# A minibinder against a molybdopterin synthase sulfur carrier subunit

The target, from a Candidatus Verstraetearchaeota archaeon: MPIRVKFLAVLKPLASSPELLVDPSINSLEQLVEYLTRTQPKQFVDRFISHESRWLRPDILVFINGVDARLLGHKSAKLSDGDEVVFLPTVHGG

The starting binder, of 79 residues: MSEEELEEEIEEFIKDLEKGEVPLRLKNGEIFRVRKEGDEVIVRYGGFILLMDYEDFKEFYRYMIGNLAKELEEEEEQQ

Structure prediction before any mutation:
């Protein structure tokens, strides 16, 4: 079973596809983010990754099977066969 | 729940947005606060603000609430 990855809002038109099927050999959020950084267009990566931290921008929420990844260990959150991962960019006006 | 039933729930939720801000509950107990502004949907969550068009909101709803609705139905069927 693949991992299903979806991009919403401003990430959707920037991604190579609004939904991707990813090999379940990727088994953590950290591995998934690194994979996307290597495989997605430059415009996607510029909106997805913070240059300063070299990690996911803080204004992007991640849900794994409907659960906020921050509750699941953030970078270390585990991914398994059949998981659904949604990346949701925010417009936090701070 | 069938896809048709889910679409009906989504349409009812959208109709409720005409009245103002409506809560949408996550599996973990947290609440998205959803309002409609013109052709856009604005979602407040934990200090974040998400901006979506109608179609993106329907996908969001299906992902978040559709899974919760299925879980509730399975529990009821086991009684």
């Amino acid at each position: 079973m693949p991992i299903r990855v979806k991009f919403l809002a401003v990430l959707k038109p920037l991604a190579s596809s609004p939904e991707l099927l990813v090999d379940p050999s990727i088994n953590s959020l950290e591995q998934l983010v690194e994979y996307l950084t290597r495989t997605q267009p430059k415009q996607f990566v510029d909106r997805f990754i913070s240059h300063e931290s070299r990690w996911l921008r803080p204004d992007i929420l991640v849900f794994i099977n409907g659960v906020d990844a921050r509750l699941l260990g953030h970078k270390s959150a585990k991914l398994s066969d059949g998981d659904e991962v949604v990346f949701l960019p925010t417009v936090h006006g701070g | 729940m069938s896809e048709e039933e889910l679409e009906e729930e989504i349409e009812e939720f959208i109709k409720d947005l005409e009245k103002g801000e409506v809560p949408l509950r996550l599996k973990n107990g947290e609440i998205f606060r959803v309002r409609k502004e013109g052709d856009e949907v604005i979602v407040r969550y934990g200090g974040f603000i998400l901006l979506m068009d109608y179609e993106d909101f329907k996908e969001f709803y299906r992902y978040m609430i559709g899974n919760l609705a299925k879980e509730l139905e399975e529990e009821e069927e086991q009684q």

The site centers on a hydrophobic face of the target's sheet, formed by L61, F63, V86 and L88. Around it lie L8, A9 and K12, a loop running from N65 to D68, and a C-terminal tail that includes T90 and V91. The binder pairs its fourth strand with the tail and lays its second helix across the face.

All structures and binding effects described here are computed, not measured. Each round mutates the reference, meaning the best design so far, and is compared with it.

## The hydrophobic face and the tail

With G47S/F60L in place in round 1, the binder is predicted to underperform the starting design by a wide margin. The binder's F60 reaches from the second helix to the target's L8 and L88, while G47, in a loop, only grazes the target's H92. The mutant cannot be placed on the target with confidence. Leucine may underfill the space of the ring, or serine may strain the loop.

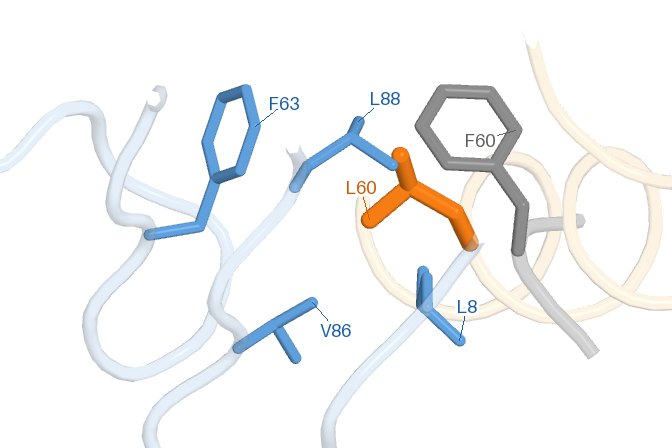
F60L beside the target's L8, F63, V86 and L88, with the old side chain in gray, the new one in orange and target residues in blue. Only one of the repeated predictions is pictured each time, with dashes for its possible hydrogen bonds; the description keeps to bonds found in a majority of the models.

In round 2, F48A likely makes the binder looser than the reference. F48, on the fourth strand, rests against the target's L61 and T90. A methyl group probably cannot span that gap, and no reliable complex emerges.

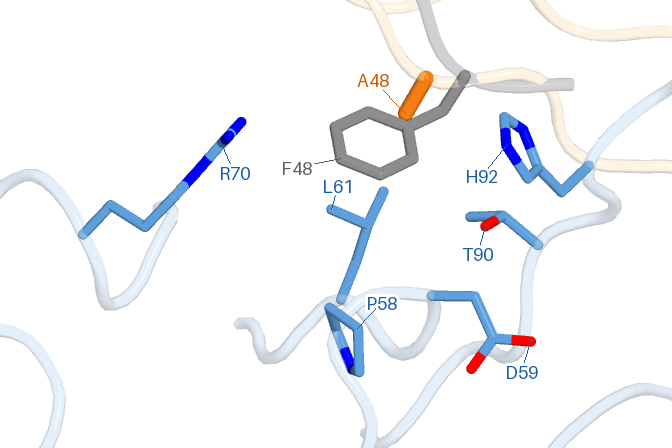
F48A near the target's L61, R70 and T90.

After F48E/Y63T in round 3, the modelled complex holds about as well as before. The binder's E48 still lies against the target's L61 and T90 and adds a hydrogen bond to T90, suggesting that reach matters here more than aromaticity. On the second helix, Y63 covers the target's F63, N65, G66, E84 and V86 and hydrogen-bonds to the backbone there. Threonine keeps only the V86 contact but bonds to the target's K6, and the binder's E59 moves its salt bridge from K12 to K6. Gains and losses may cancel, and the reference stays.

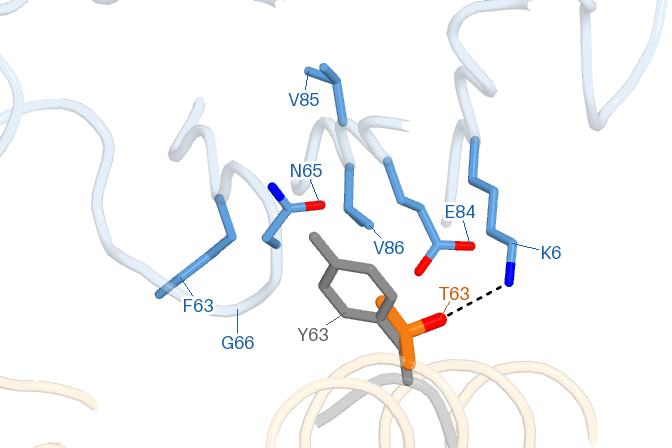
Y63T among the target's K6, F63, N65, G66, E84 and V86.

Carrying I49F in round 4, the binder is expected to fall short of the reference. I49 pairs backbone to backbone with the target's V91 and leans on its side chain. The phenylalanine version has no dependable binding mode, perhaps because a bulky ring suits this pairing less than a compact, β-branched residue.

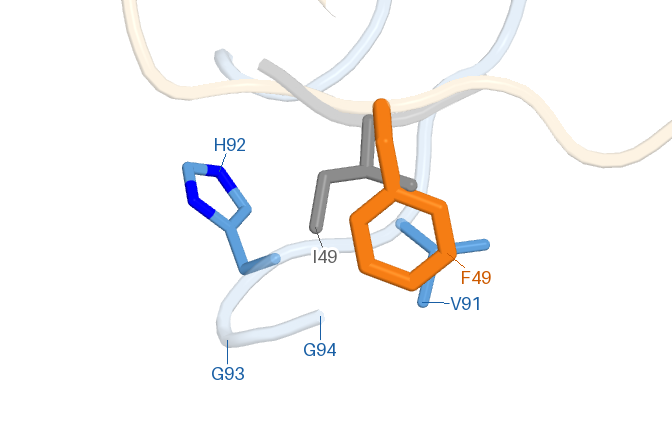
I49F beside the target's V91, H92 and G93.

In round 5, M52F/Y63Q likely leaves the binder neither tighter nor looser. At the binder's strand position 52, methionine touches the target's L88, whereas phenylalanine meets A9. Q63 gives up the tyrosine's backbone hydrogen bonds, bonds to the target's K6 and keeps contact with V86. The helix again seems to find an alternative arrangement, and neither mutation is kept.

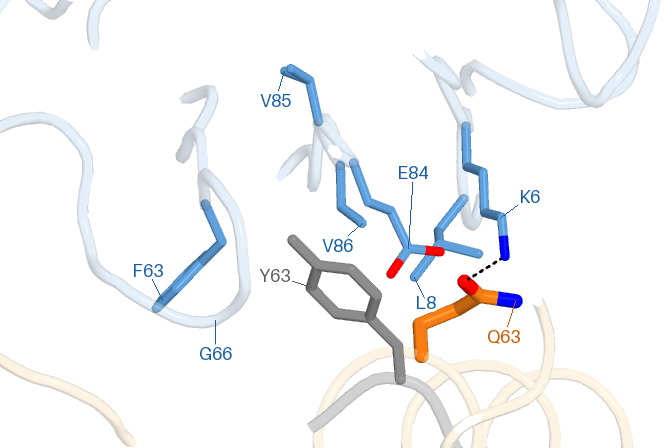
Y63Q near the target's K6, F63, G66, E84 and V86.

Owing to I49G/L50W in round 6, the predicted complex weakens sharply. The binder's I49 holds the target's V91, and L50 fits against L88 and T90. No credible placement remains. Glycine could loosen the strand and tryptophan could crowd the interface, but their effects cannot be separated.

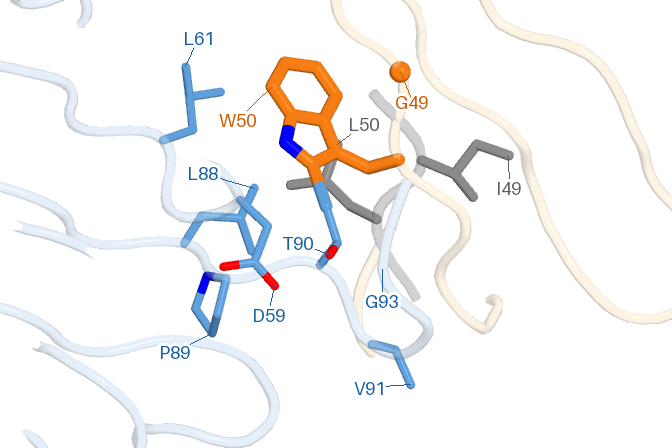
I49G/L50W against the target's L88, P89, T90 and V91.

With L26V/L50K in round 7, the binder is computed to fare far worse than the reference, and its position becomes uncertain. L26, on its first strand, has no lasting target contact, whereas K50 would bring a charge to the target's L88 and T90. The cost of burying that charge is a plausible cause, though L26V could also disturb the binder's fold.

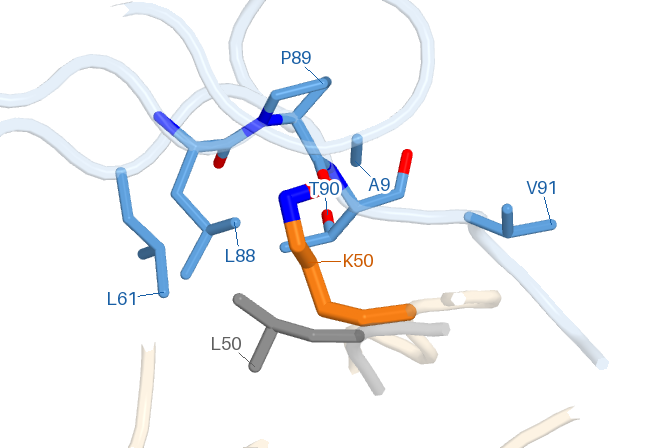
L50K near the target's L61, L88 and T90.

## The rim and the strand pairing

In round 8, N28S likely makes the binder no tighter or looser, and is not retained. Either side chain at this loop position merely brushes the target's L71. Elsewhere, some hydrogen bonds from the binder's D56 and Y63 give way to extra packing, with no evident net effect.

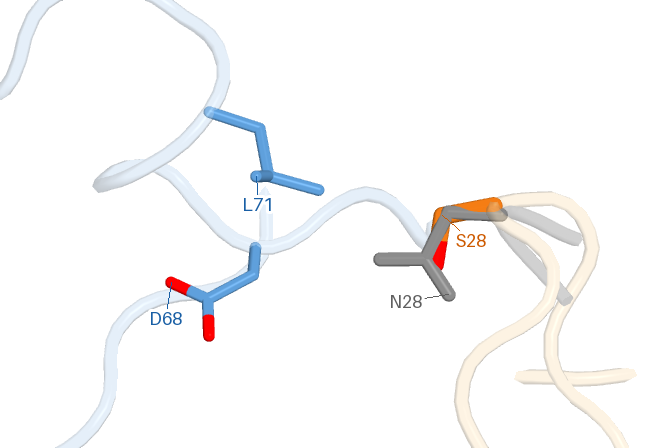
N28S near the target's D68 and L71.

Under F48P/I49V in round 9, the modelled complex weakens and loses its defined geometry. The original binder residues contact the target's L61, T90 and V91. Valine is a conservative replacement, but proline lacks an amide hydrogen and restricts the backbone, so it may distort the strand beside the pairing. The pair leaves that unproven.

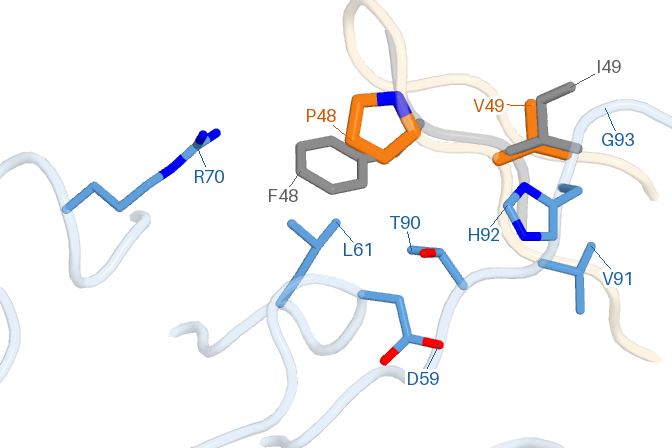
F48P/I49V near the target's L61, T90, V91 and H92.

With D56E in round 10, the binder is predicted to trail the reference. D56, on the second helix, hydrogen-bonds to the backbone of the target's A9 and forms a salt bridge with K12. Glutamate keeps the charge yet yields no trustworthy complex, which suggests that the extra methylene misplaces the carboxylate.

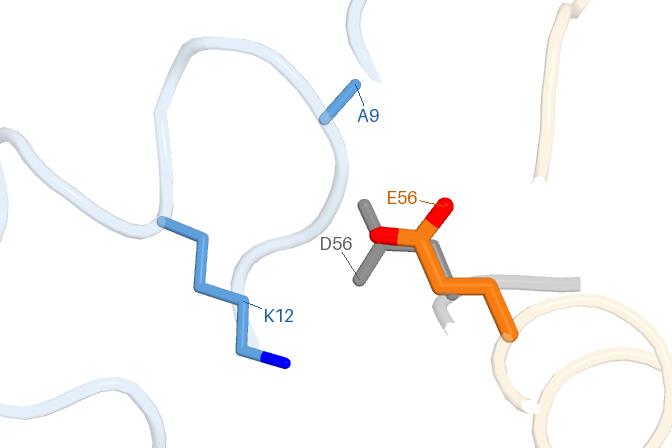
D56E beside the target's A9 and K12.

In round 11, Y45Q/Y63T likely loosens the binder, and no convincing placement is found. Y45, on its third strand, covers the target's L61 and F63 and hydrogen-bonds to D68, while Y63 borders F63 from another side. Since Y63T is tolerated alongside F48E, suspicion falls on Y45Q or on losing both rings together.

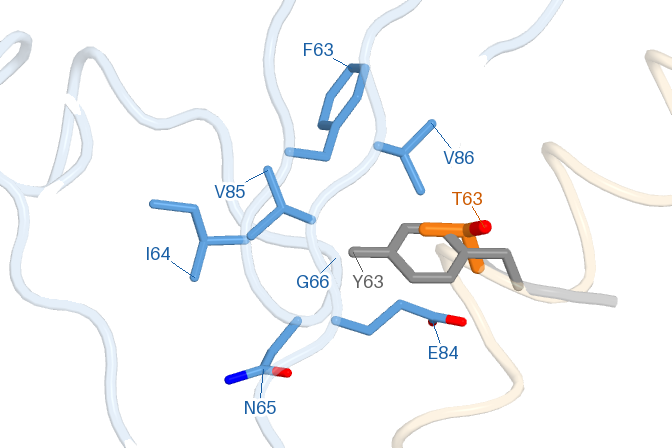
Y63T near the target's F63, N65, G66, E84 and V86.

Owing to N28S/D56S in round 12, the complex is expected to weaken, and its geometry is unresolved. N28S alone is neutral, which points to the binder's D56. Serine cannot form the salt bridge with the target's K12 and may not reach A9. Together with D56E, this suggests that both length and charge matter.

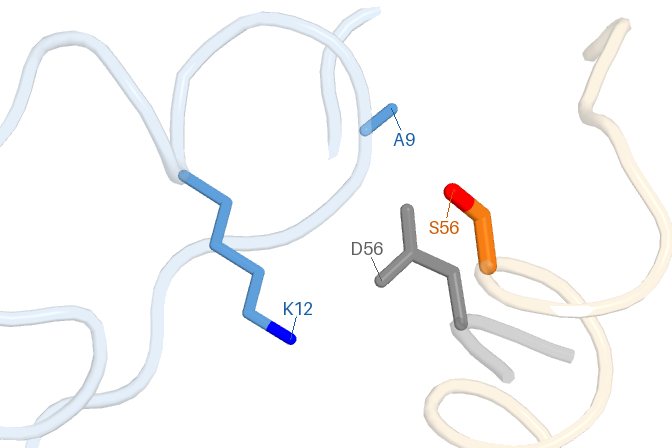
D56S beside the target's A9 and K12.

## The second helix and the fourth strand

With Y63H in round 13, the binder is predicted to outperform the reference and replaces it. Histidine keeps hydrogen bonds to the backbone of the target's F63 and G66, retains most of the tyrosine's packing, and bonds to the E84 side chain. A smaller ring with two nitrogens seems to suit this polar edge of the sheet. The binder's I49 also extends its pairing to the target's H92, although E59 loses its salt bridge with K12.

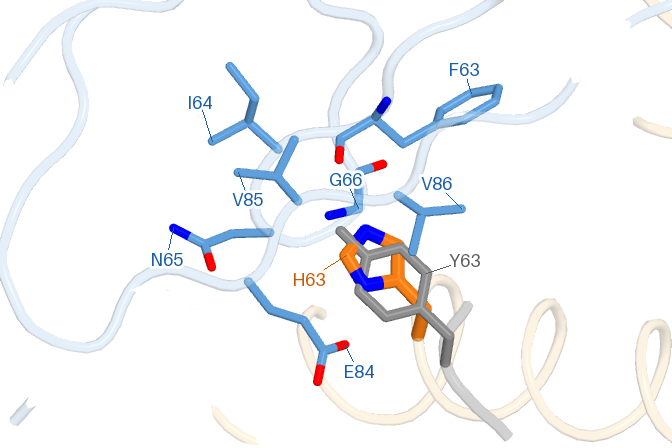
Y63H among the target's F63, N65, G66, E84 and V86.

In round 14, N28S/I49V likely makes the binder looser than this new reference. Its V49 pairs with the target's V91 and H92 just as isoleucine does, and S28 only skims L71. The binder's H63 loses its packing against the target's F63, but the contacts offer no clear explanation.

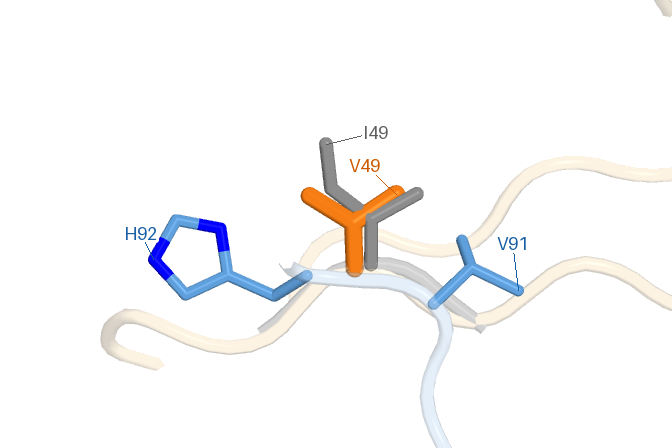
I49V beside the target's V91 and H92.

Owing to I49V/Y54F in round 15, the predicted complex strengthens, and both mutations enter the reference. V49 again preserves the contacts with the target's V91 and H92. Position 54, on the second helix, has no persistent target contact as either residue, and the binder's N67 goes from touching the target's N65 to hydrogen-bonding with its backbone. Losing the hydroxyl at 54 may subtly reseat the helix, but neither mutation is tested alone.

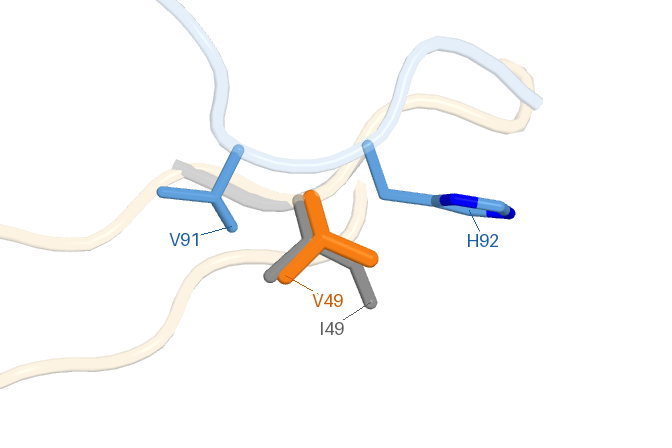
I49V alongside the target's V91 and H92.

With N67Q in round 16, the binder is computed to underperform the reference badly. N67, further along the second helix, bonds to the backbone of the target's N65 and rests on G66. Glutamine instead touches N65 and bonds to E84, while the binder's H63 loses its packing on G66. In this sequence, the longer side chain appears to draw the helix off the target's loop.

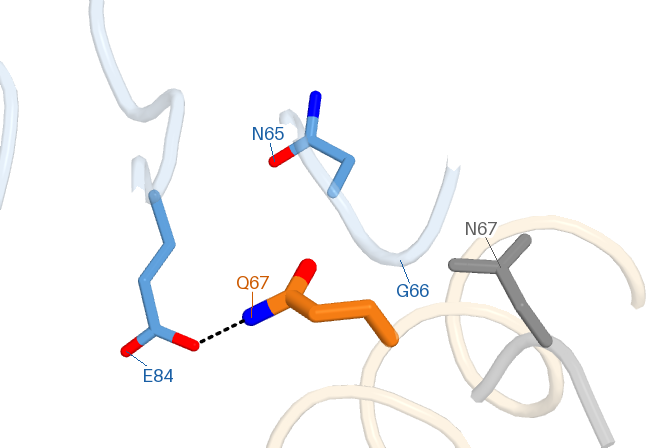
N67Q near the target's N65, G66 and E84, with the old binder laid onto the new pose.

In round 17, H63T likely makes the binder much looser. Threonine touches the target's K6, L8 and V86 but makes none of the histidine's hydrogen bonds. The binder's M52 also leaves L88, and D56 loses its bond to A9. New salt bridges to the target's K12 and R4 apparently do not compensate. Threonine's acceptable showing in round 3 comes with another mutation and against a tyrosine reference.

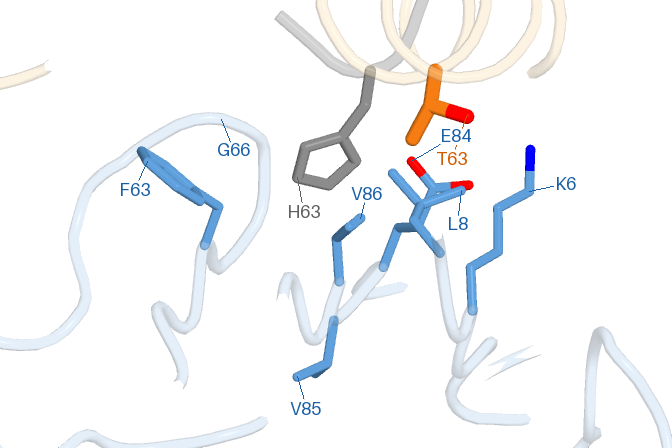
H63T near the target's K6, L8, F63, E84 and V86.

Owing to L51Q/N67Q in round 18, the modelled complex strengthens, and the pair is kept. On the binder's fourth strand, Q51 leans on the target's V91 as leucine does. Q67 now retains the hydrogen bond to the N65 backbone and lies over G66 and V67, while the strand gives up its contacts with H92 and G93. Only L51Q separates this design from that of round 16, so it changes how Q67 fares, although its own contacts do not show why.

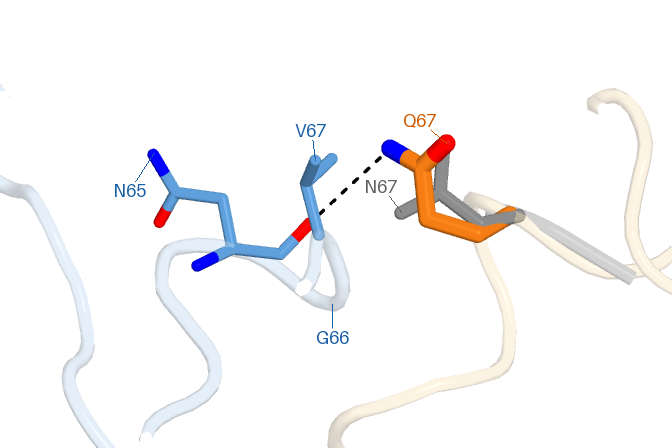
N67Q beside the target's N65, G66 and V67.

## The whole interface

The best design carries I49V/L51Q/Y54F/Y63H/N67Q and is predicted, with a confidently modelled interface, to bind far better than the start: MSEEELEEEIEEFIKDLEKGEVPLRLKNGEIFRVRKEGDEVIVRYGGFVLQMDFEDFKEFYRHMIGQLAKELEEEEEQQ

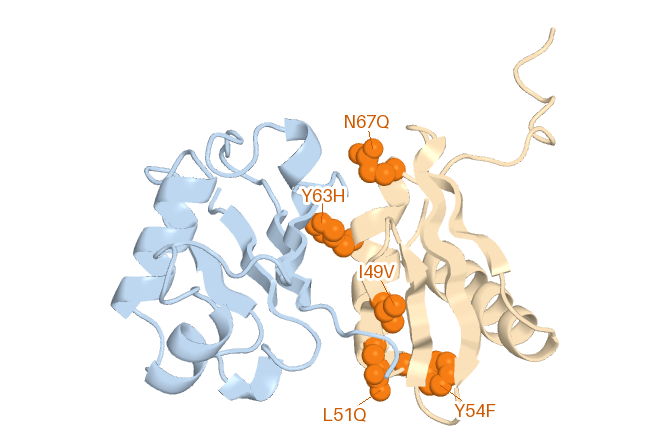
The final complex, with the target in pale blue, the binder in pale orange and side chains that differ from the start as orange spheres.

The predictions favor a binder that covers the target's L61, F63 and L88 with hydrophobic side chains, here Y45, L50 and F60, and pairs a strand with V91 through a β-branched residue at 49. Position 48 appears to need enough length to reach the target's L61 and T90. At the polar edges, they favor aspartate at binder position 56, facing the target's A9 and K12, and histidine at 63, bonding to E84 and the nearby backbone. An amide at 67 does best when it reaches the backbone of the target's N65, and glutamine is favored there only together with Q51.

The predictions disfavor alanine at 48, phenylalanine at 49, glutamate or serine at 56, and threonine in place of H63. Less certainly, since these come only in pairs, they argue against proline or glycine in the pairing strand, lysine or tryptophan at 50, and removing the rings at 45 and 60.